# Fitting a helical minibinder to a Flavobacterium thioredoxin family protein

The binder covers a mixed surface on its target, a thioredoxin family protein from Flavobacterium. A loop bearing a tryptophan leads into a helix with methionine and lysine side chains, and a nearby loop offers a phenylalanine and another lysine. The structures and binding effects described here all come from computation, not from experimental measurement.

Target sequence: MKKLLLLIILTVSTAAPGQEYRISFDTLTEKMQQEPRHILIKIETVWCSICKMQDKQIESDEELKDLLSSKVYFITFDAETTETITFANNSYRFIPNAKGKGSHELATALGCTDNAYPMWILLSEGYEIKGTFKGFVKSDALKEILQKL

Starting binder, 71 residues: QEMLSFEQLQAQFSQFFELIQQLFQEYIELAADEDADEEEIEELLEFIIEIQEDFKEFVAEQIQLYQEAAQ

Here is the predicted structure of the unmutated complex.
Amino acid sequence: MKKLLLLIILTVSTAAPGQEYRISFDTLTEKMQQEPRHILIKIETVWCSICKMQDKQIESDEELKDLLSSKVYFITFDAETTETITFANNSYRFIPNAKGKGSHELATALGCTDNAYPMWILLSEGYEIKGTFKGFVKSDALKEILQKL
Amino acid sequence: QEMLSFEQLQAQFSQFFELIQQLFQEYIELAADEDADEEEIEELLEFIIEIQEDFKEFVAEQIQLYQEAAQ
Repeated sequence: MKKLLLLIILTVSTAAPGQEYRISFDTLTEKMQQEPRHILIKIETVWCSICKMQDKQIESDEELKDLLSSKVYFITFDAETTETITFANNSYRFIPNAKGKGSHELATALGCTDNAYPMWILLSEGYEIKGTFKGFVKSDALKEILQKL
Repeated sequence: QEMLSFEQLQAQFSQFFELIQQLFQEYIELAADEDADEEEIEELLEFIIEIQEDFKEFVAEQIQLYQEAAQ
């Protein structure tokens, strides 16, 4: 019976597992103790359309994902998260404002003081800020930076 | 997708226009370079088109959200 052509459902049922190229702040301290690397932080928001364009470009480039997972500890960070974050032995909290929105202390501490997302922060193995950039970064430019580390 | 405030929408449009202006400036410089790789030029144009389509989708989503909120 042509109802077995619903086997198309079975061919779509599995998303190919991607290598996770991001880590969380929760695991960063232990990883830095075991294997020091540069740290790359992308500060974003859930409403940022440019951030979504950036994410699409990263997801489509396997070489870039391999470099992000091997050359740095890559962390994506929502500037409006309400979770408390520990970073470099300091605790950072969400600070609400009167309009029911807010900002996160870690975003401010990293120099994110406007609504220009994504914002990129490159830190050394010693947690020293080595560079910052605001806006979209083309995959080729990002790969060149990562290859020189 | 969250419905954005007027200020957030203004920020998104500003960031998009900055990105497009940067990419068109790169295109102008690349097209003027006689030694430039034709494939590199074509890839840059395709990227410019792609981000314009993505932003158009973003705008369409916001319009839809505002229409739903008006009901």

Each round makes one or more edits to the parent, meaning the best design so far.

## Across the two binder helices

Round 1. How does E7R/L19Y/F55H affect the starting design?

Result: The combination is predicted to diminish binding sharply. In the parent, E7 on helix 1 only grazes target N115, L19 on the same helix rests on target F136, and F55 on helix 2 lies against target M53. The variant has no reliable bound model. Adding polar groups at the nonpolar contacts may be costly, but no single edit can be blamed.

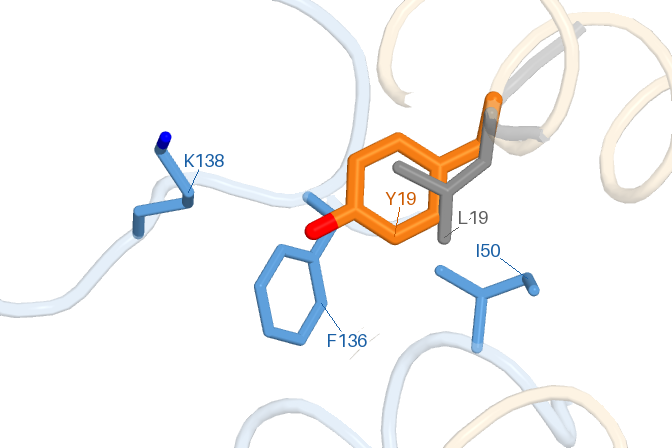
L19Y near target I50, F136 and K138, with the variant overlaid on the parent's pose and the old side chain in gray, the new in orange and target residues in blue. These views use one predicted model apiece and draw its polar contacts as dashes; a bond that most other predictions lack is treated as absent in the text.

Round 2. What follows from Q8Y/D54S/F58L?

Result: These edits are predicted to diminish binding, and the parent stays. Its Q8 on helix 1 contacts target W47. On helix 2, D54 touches target M53 and forms a salt bridge with target K56, while F58 covers target S49. Serine cannot make that bridge and leucine is smaller than phenylalanine, but the variant's placement is too uncertain to show which change matters.

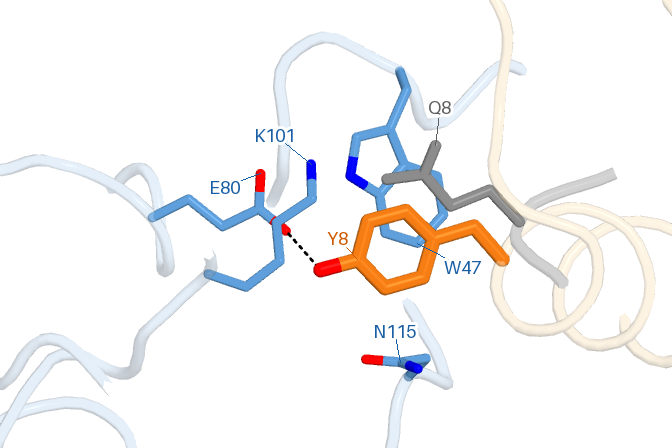
Q8Y with target W47, E80, K101 and N115.

Round 3. What does E7K/L23F/E26D do along helix 1?

Result: Predicted binding is essentially unchanged, so the edits are not kept. K7 skims target N115 just as E7 does. F23 settles against target F136 and K138, where L23 hardly reaches the lysine, and the shorter D26 preserves the salt bridge to target K138. Elsewhere, binder Q15 gains contact with target I50 and binder D54 loses target M53. Gains and losses may cancel.

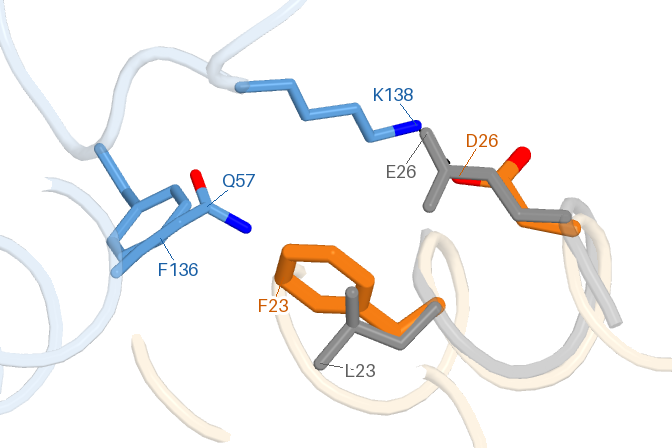
L23F and E26D beside target Q57, F136 and K138, with the parent overlaid on the variant's pose.

## The N-terminal loop and the rim of the interface

Round 4. How does the charge reversal E2K fare?

Result: It is predicted to leave binding about the same, and is set aside. E2, in the binder's N-terminal loop, only brushes target V46. Lysine lies on target W47 and pairs with target E80, but also approaches the positive target K101. That repulsion may offset the attraction.

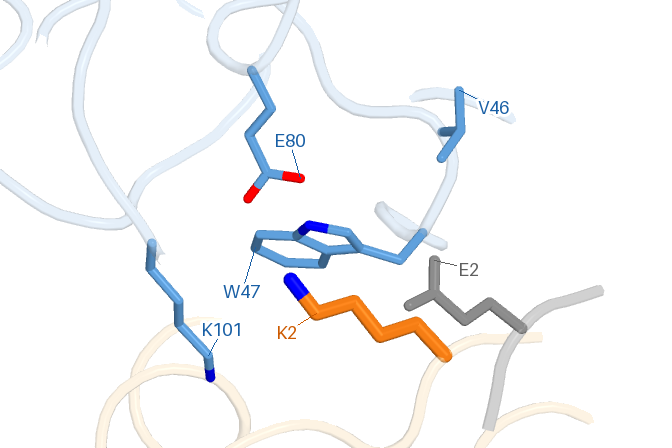
E2K among target V46, W47, E80 and K101.

Round 5. What happens with E2P at the same position?

Result: Proline is predicted to boost binding, and this variant becomes the parent. In place of glutamate's faint contact with target V46, the proline ring sits against target W47. Lysine reaches that tryptophan too, so contact alone is unlikely to be the explanation. Proline may help because it is uncharged and restrains the loop.

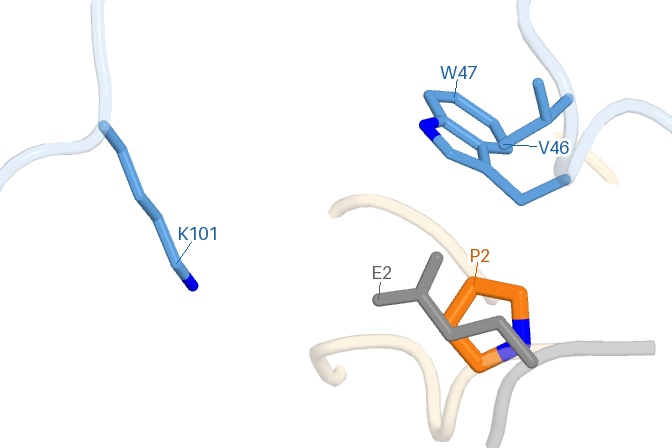
E2P next to target V46, W47 and K101.

Round 6. What is the effect of L44Q on helix 2?

Result: Little change in binding is predicted, and the parent stays. L44 has no consistent contact with the target, whereas glutamine hydrogen-bonds to target K138. Binder F16 meanwhile loses touch with target M53. A hydrogen bond at the rim competes with water, which may be why it adds so little.

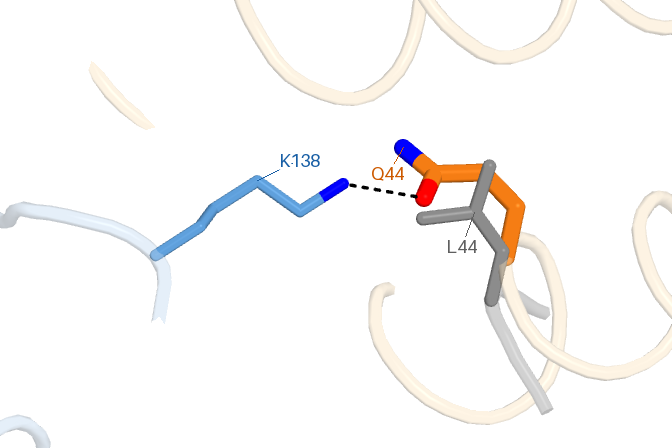
L44Q and target K138.

## The target's W47 loop

Round 7. How does Q12V on helix 1 compare with the parent?

Result: Valine is predicted to diminish binding and is dropped. Q12 lies against target W47 and C48 and hydrogen-bonds to both the backbone and side chain of target S49. Valine retains only the tryptophan contact. Binder Q1 and Q15 lose hydrogen bonds to the backbone of target W47 and Y117, respectively, though Q15 finds that of target N115, and binder F16 leaves target M53. The site appears to need glutamine's reach and polar tip.

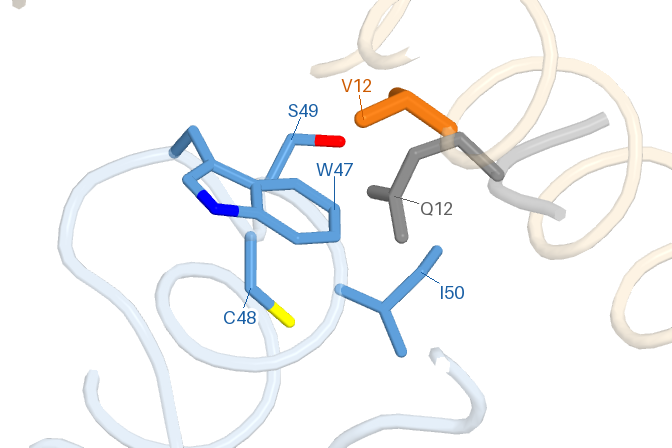
Q12V with target W47, C48, S49 and I50.

Round 8. What comes of L4Y in the N-terminal loop?

Result: This edit alone is predicted to diminish binding severely, so leucine stays. L4 nestles against target W47, while the tyrosine variant yields no trustworthy complex. Aromatic rings often pair well with tryptophan, but this spot may lack room for one.

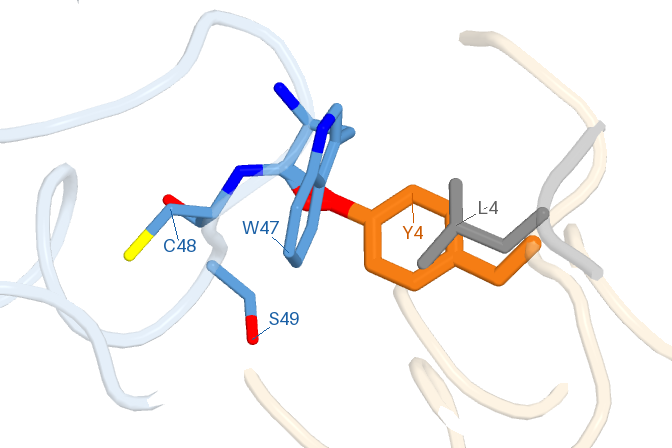
L4Y beside target W47, C48 and S49.

## The target's F136 and K138 loop and its M53 helix

Round 9. What does F47L do on helix 2?

Result: A large boost in binding is predicted, and L47 joins P2 in the parent. Binder F47 contacts target Q57 and F136; leucine keeps both and adds target K138. Binder I51 now reaches target F136, and binder E50 hydrogen-bonds to target Q57. The smaller side chain probably lets helix 2 seat more closely. There are apparent costs: binder E43 nears the like-charged target D140, and binder Q1, Q15 and F16 lose contacts with target W47, A116 and M53, respectively.

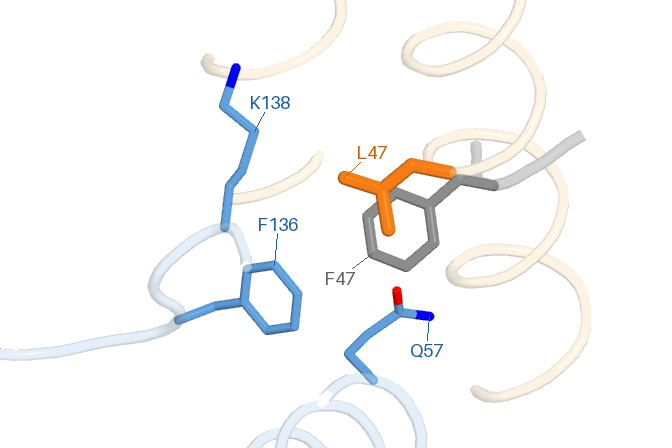
F47L against target Q57, F136 and K138.

Round 10. How does L4F/L47K/D54W change the picture?

Result: Together these are predicted to diminish binding greatly, with no dependable pose, and are discarded. The parent's L4 contacts target W47, its L47 sits among target Q57, F136 and K138, and its D54 touches target M53 and pairs with target K56. A ring at position 4 recalls L4Y, lysine could repel target K138, and tryptophan removes a charge pair. Their separate effects are unknown.

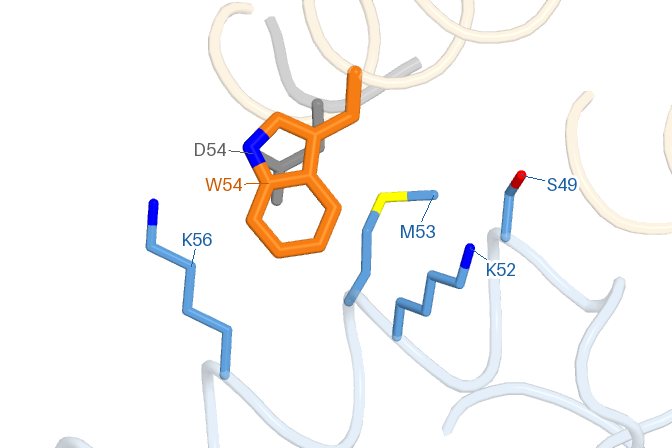
D54W near target S49, K52, M53 and K56.

Round 11. What happens when E26W is made on helix 1?

Result: Tryptophan here is predicted to diminish binding steeply, and the parent stands. E26 forms a salt bridge with target K138, which the indole ring scarcely touches. Since aspartate retains the bridge in the neutral round 3, negative charge seems to matter more than exact length.

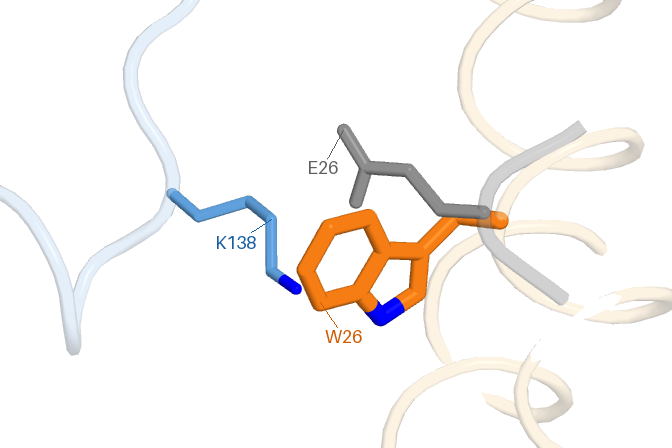
E26W and target K138.

Round 12. What does E50D/I51T/D54F do to helix 2?

Result: Binding is predicted to hold roughly steady, and the edits are not adopted. Binder D50 gives up glutamate's hydrogen bond to target Q57 and just grazes target M53. T51 keeps target M53 but loses target F136. F54 trades the salt bridge for packing across target K52, M53 and K56.

Elsewhere, binder Q15 gains target I50 and A116, and binder F16 gains target S49. Binder Q12 loses its hydrogen bond to the side chain of target S49, binder L47 leaves target Q57, and binder F55 leaves target M53. The new packing may compensate, suggesting that the bridge at position 54 is replaceable.

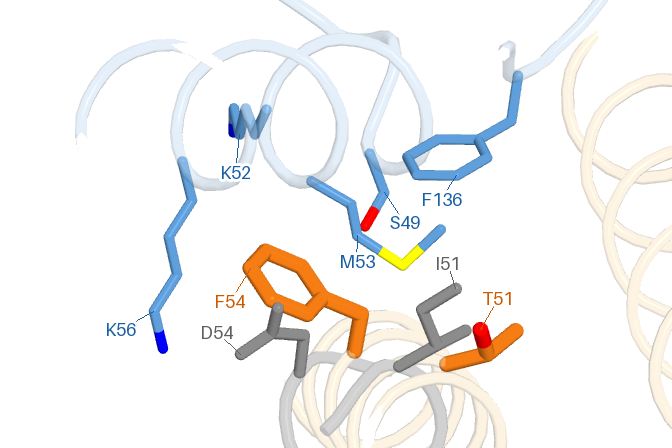
D54F and I51T with target S49, K52, M53, K56 and F136.

## Both ends of the interface

Round 13. How does P2L/L47P/D54I perform?

Result: The set is predicted to diminish binding drastically, so the parent remains. It replaces P2, which rests on target V46 and W47, along with L47 beside target F136 and D54 opposite target K56. No credible pose emerges. Proline within helix 2 is a plausible cause because it interrupts backbone hydrogen bonding, but it is not tested alone.

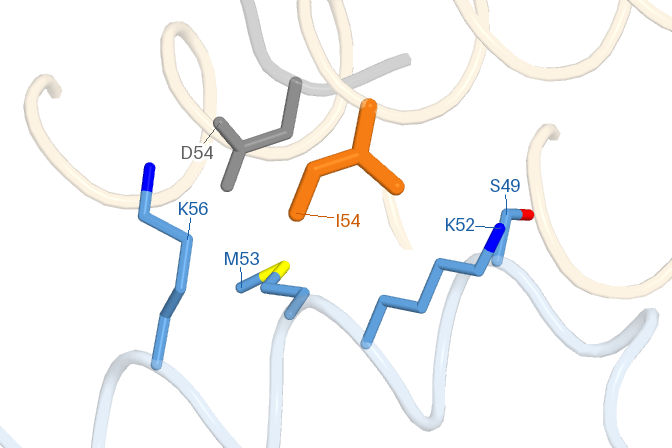
D54I near target S49, K52, M53 and K56.

Round 14. What is the outcome of P2V/Q12W/L23Y?

Result: These edits, too, are predicted to diminish binding heavily and are dropped. In the parent, P2 contacts target V46 and W47, Q12 hydrogen-bonds to target S49, and L23 leans on target K138. The variant cannot be placed with confidence. Losing glutamine's amide would fit the result for Q12V, although the other edits may contribute.

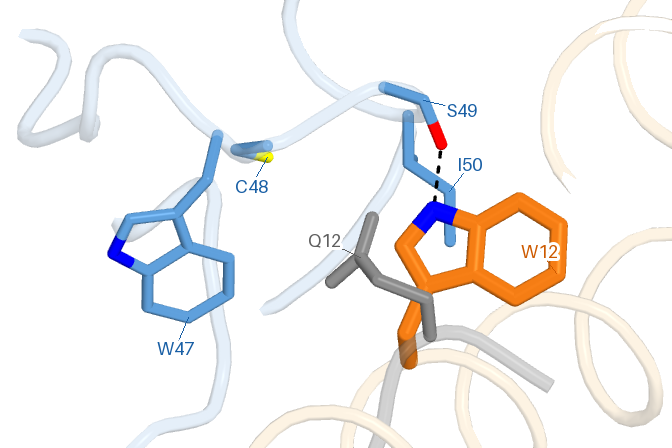
Q12W beside target W47, C48, S49 and I50.

Round 15. What does Q22R do on helix 1?

Result: No appreciable shift in binding is predicted, and the parent is retained. Q22 makes no lasting target contact, while the longer arginine donates a hydrogen bond to the backbone of target F136. The cost of ordering a flexible side chain may cancel that gain.

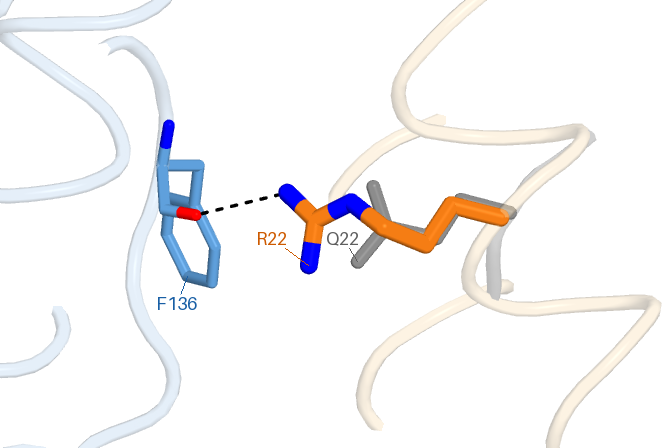
Q22R and target F136.

Round 16. How does Q8R/Q22R/E43K fare?

Result: This combination is predicted to boost binding, and all its edits are kept. R8 preserves glutamine's contact with target W47 and adds a salt bridge to target E80, despite lying near target K101. R22 again bonds to the backbone of target F136. On helix 2, K43 turns repulsion from target D140 into a salt bridge, and binder Q15 also gains a hydrogen bond to the backbone of target N115. Because Q22R alone is neutral, the new charge pairs probably help, though neither is isolated.

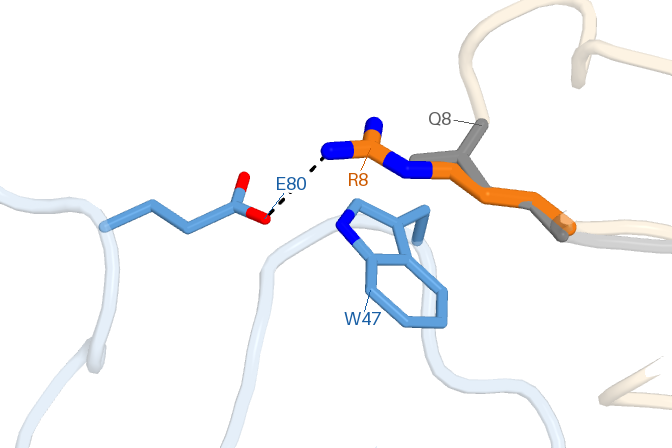
Q8R with target W47 and E80.

## What this target wants from a binder

The best design carries E2P/Q8R/Q22R/E43K/F47L. It has a confidently modelled interface and is predicted to bind far better than the start.

Its sequence: QPMLSFERLQAQFSQFFELIQRLFQEYIELAADEDADEEEIEKLLELIIEIQEDFKEFVAEQIQLYQEAAQ

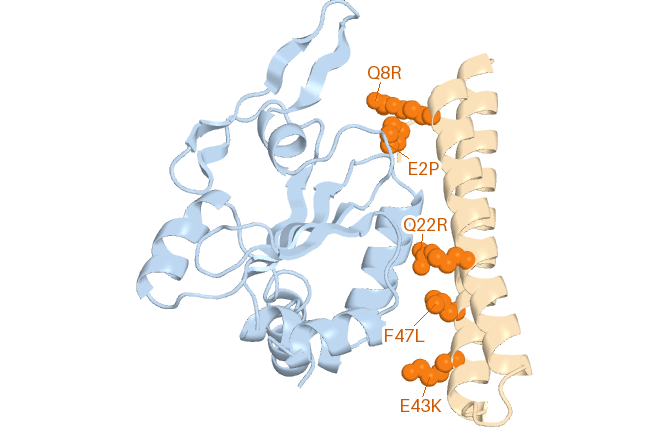
The whole final complex, with the target pale blue, the binder pale orange and side chains that differ from the start shown as orange spheres.

Around target W47, the predictions favor proline at binder position 2, leucine at 4 and glutamine at 12, whose amide engages target S49. Beside target F136 and K138, they favor leucine over phenylalanine at binder position 47, the edit with the largest predicted gain. Binder L19, I51, F55 and F58 complete the modelled packing over target I50, F136, M53 and S49, though none is tested alone.

Among charges, the predictions favor an acid at binder position 26, facing target K138. Positive side chains at binder positions 8 and 43, facing target E80 and D140, are favored as part of a group that includes R22. Binder position 54 appears to accept aspartate or, alongside other edits, phenylalanine.

The predictions argue against tyrosine at binder position 4, valine at 12 and tryptophan at 26. Lysine or proline at binder position 47 is suspect, but only on evidence from combined edits. An extra hydrogen bond at the rim brings little predicted benefit by itself.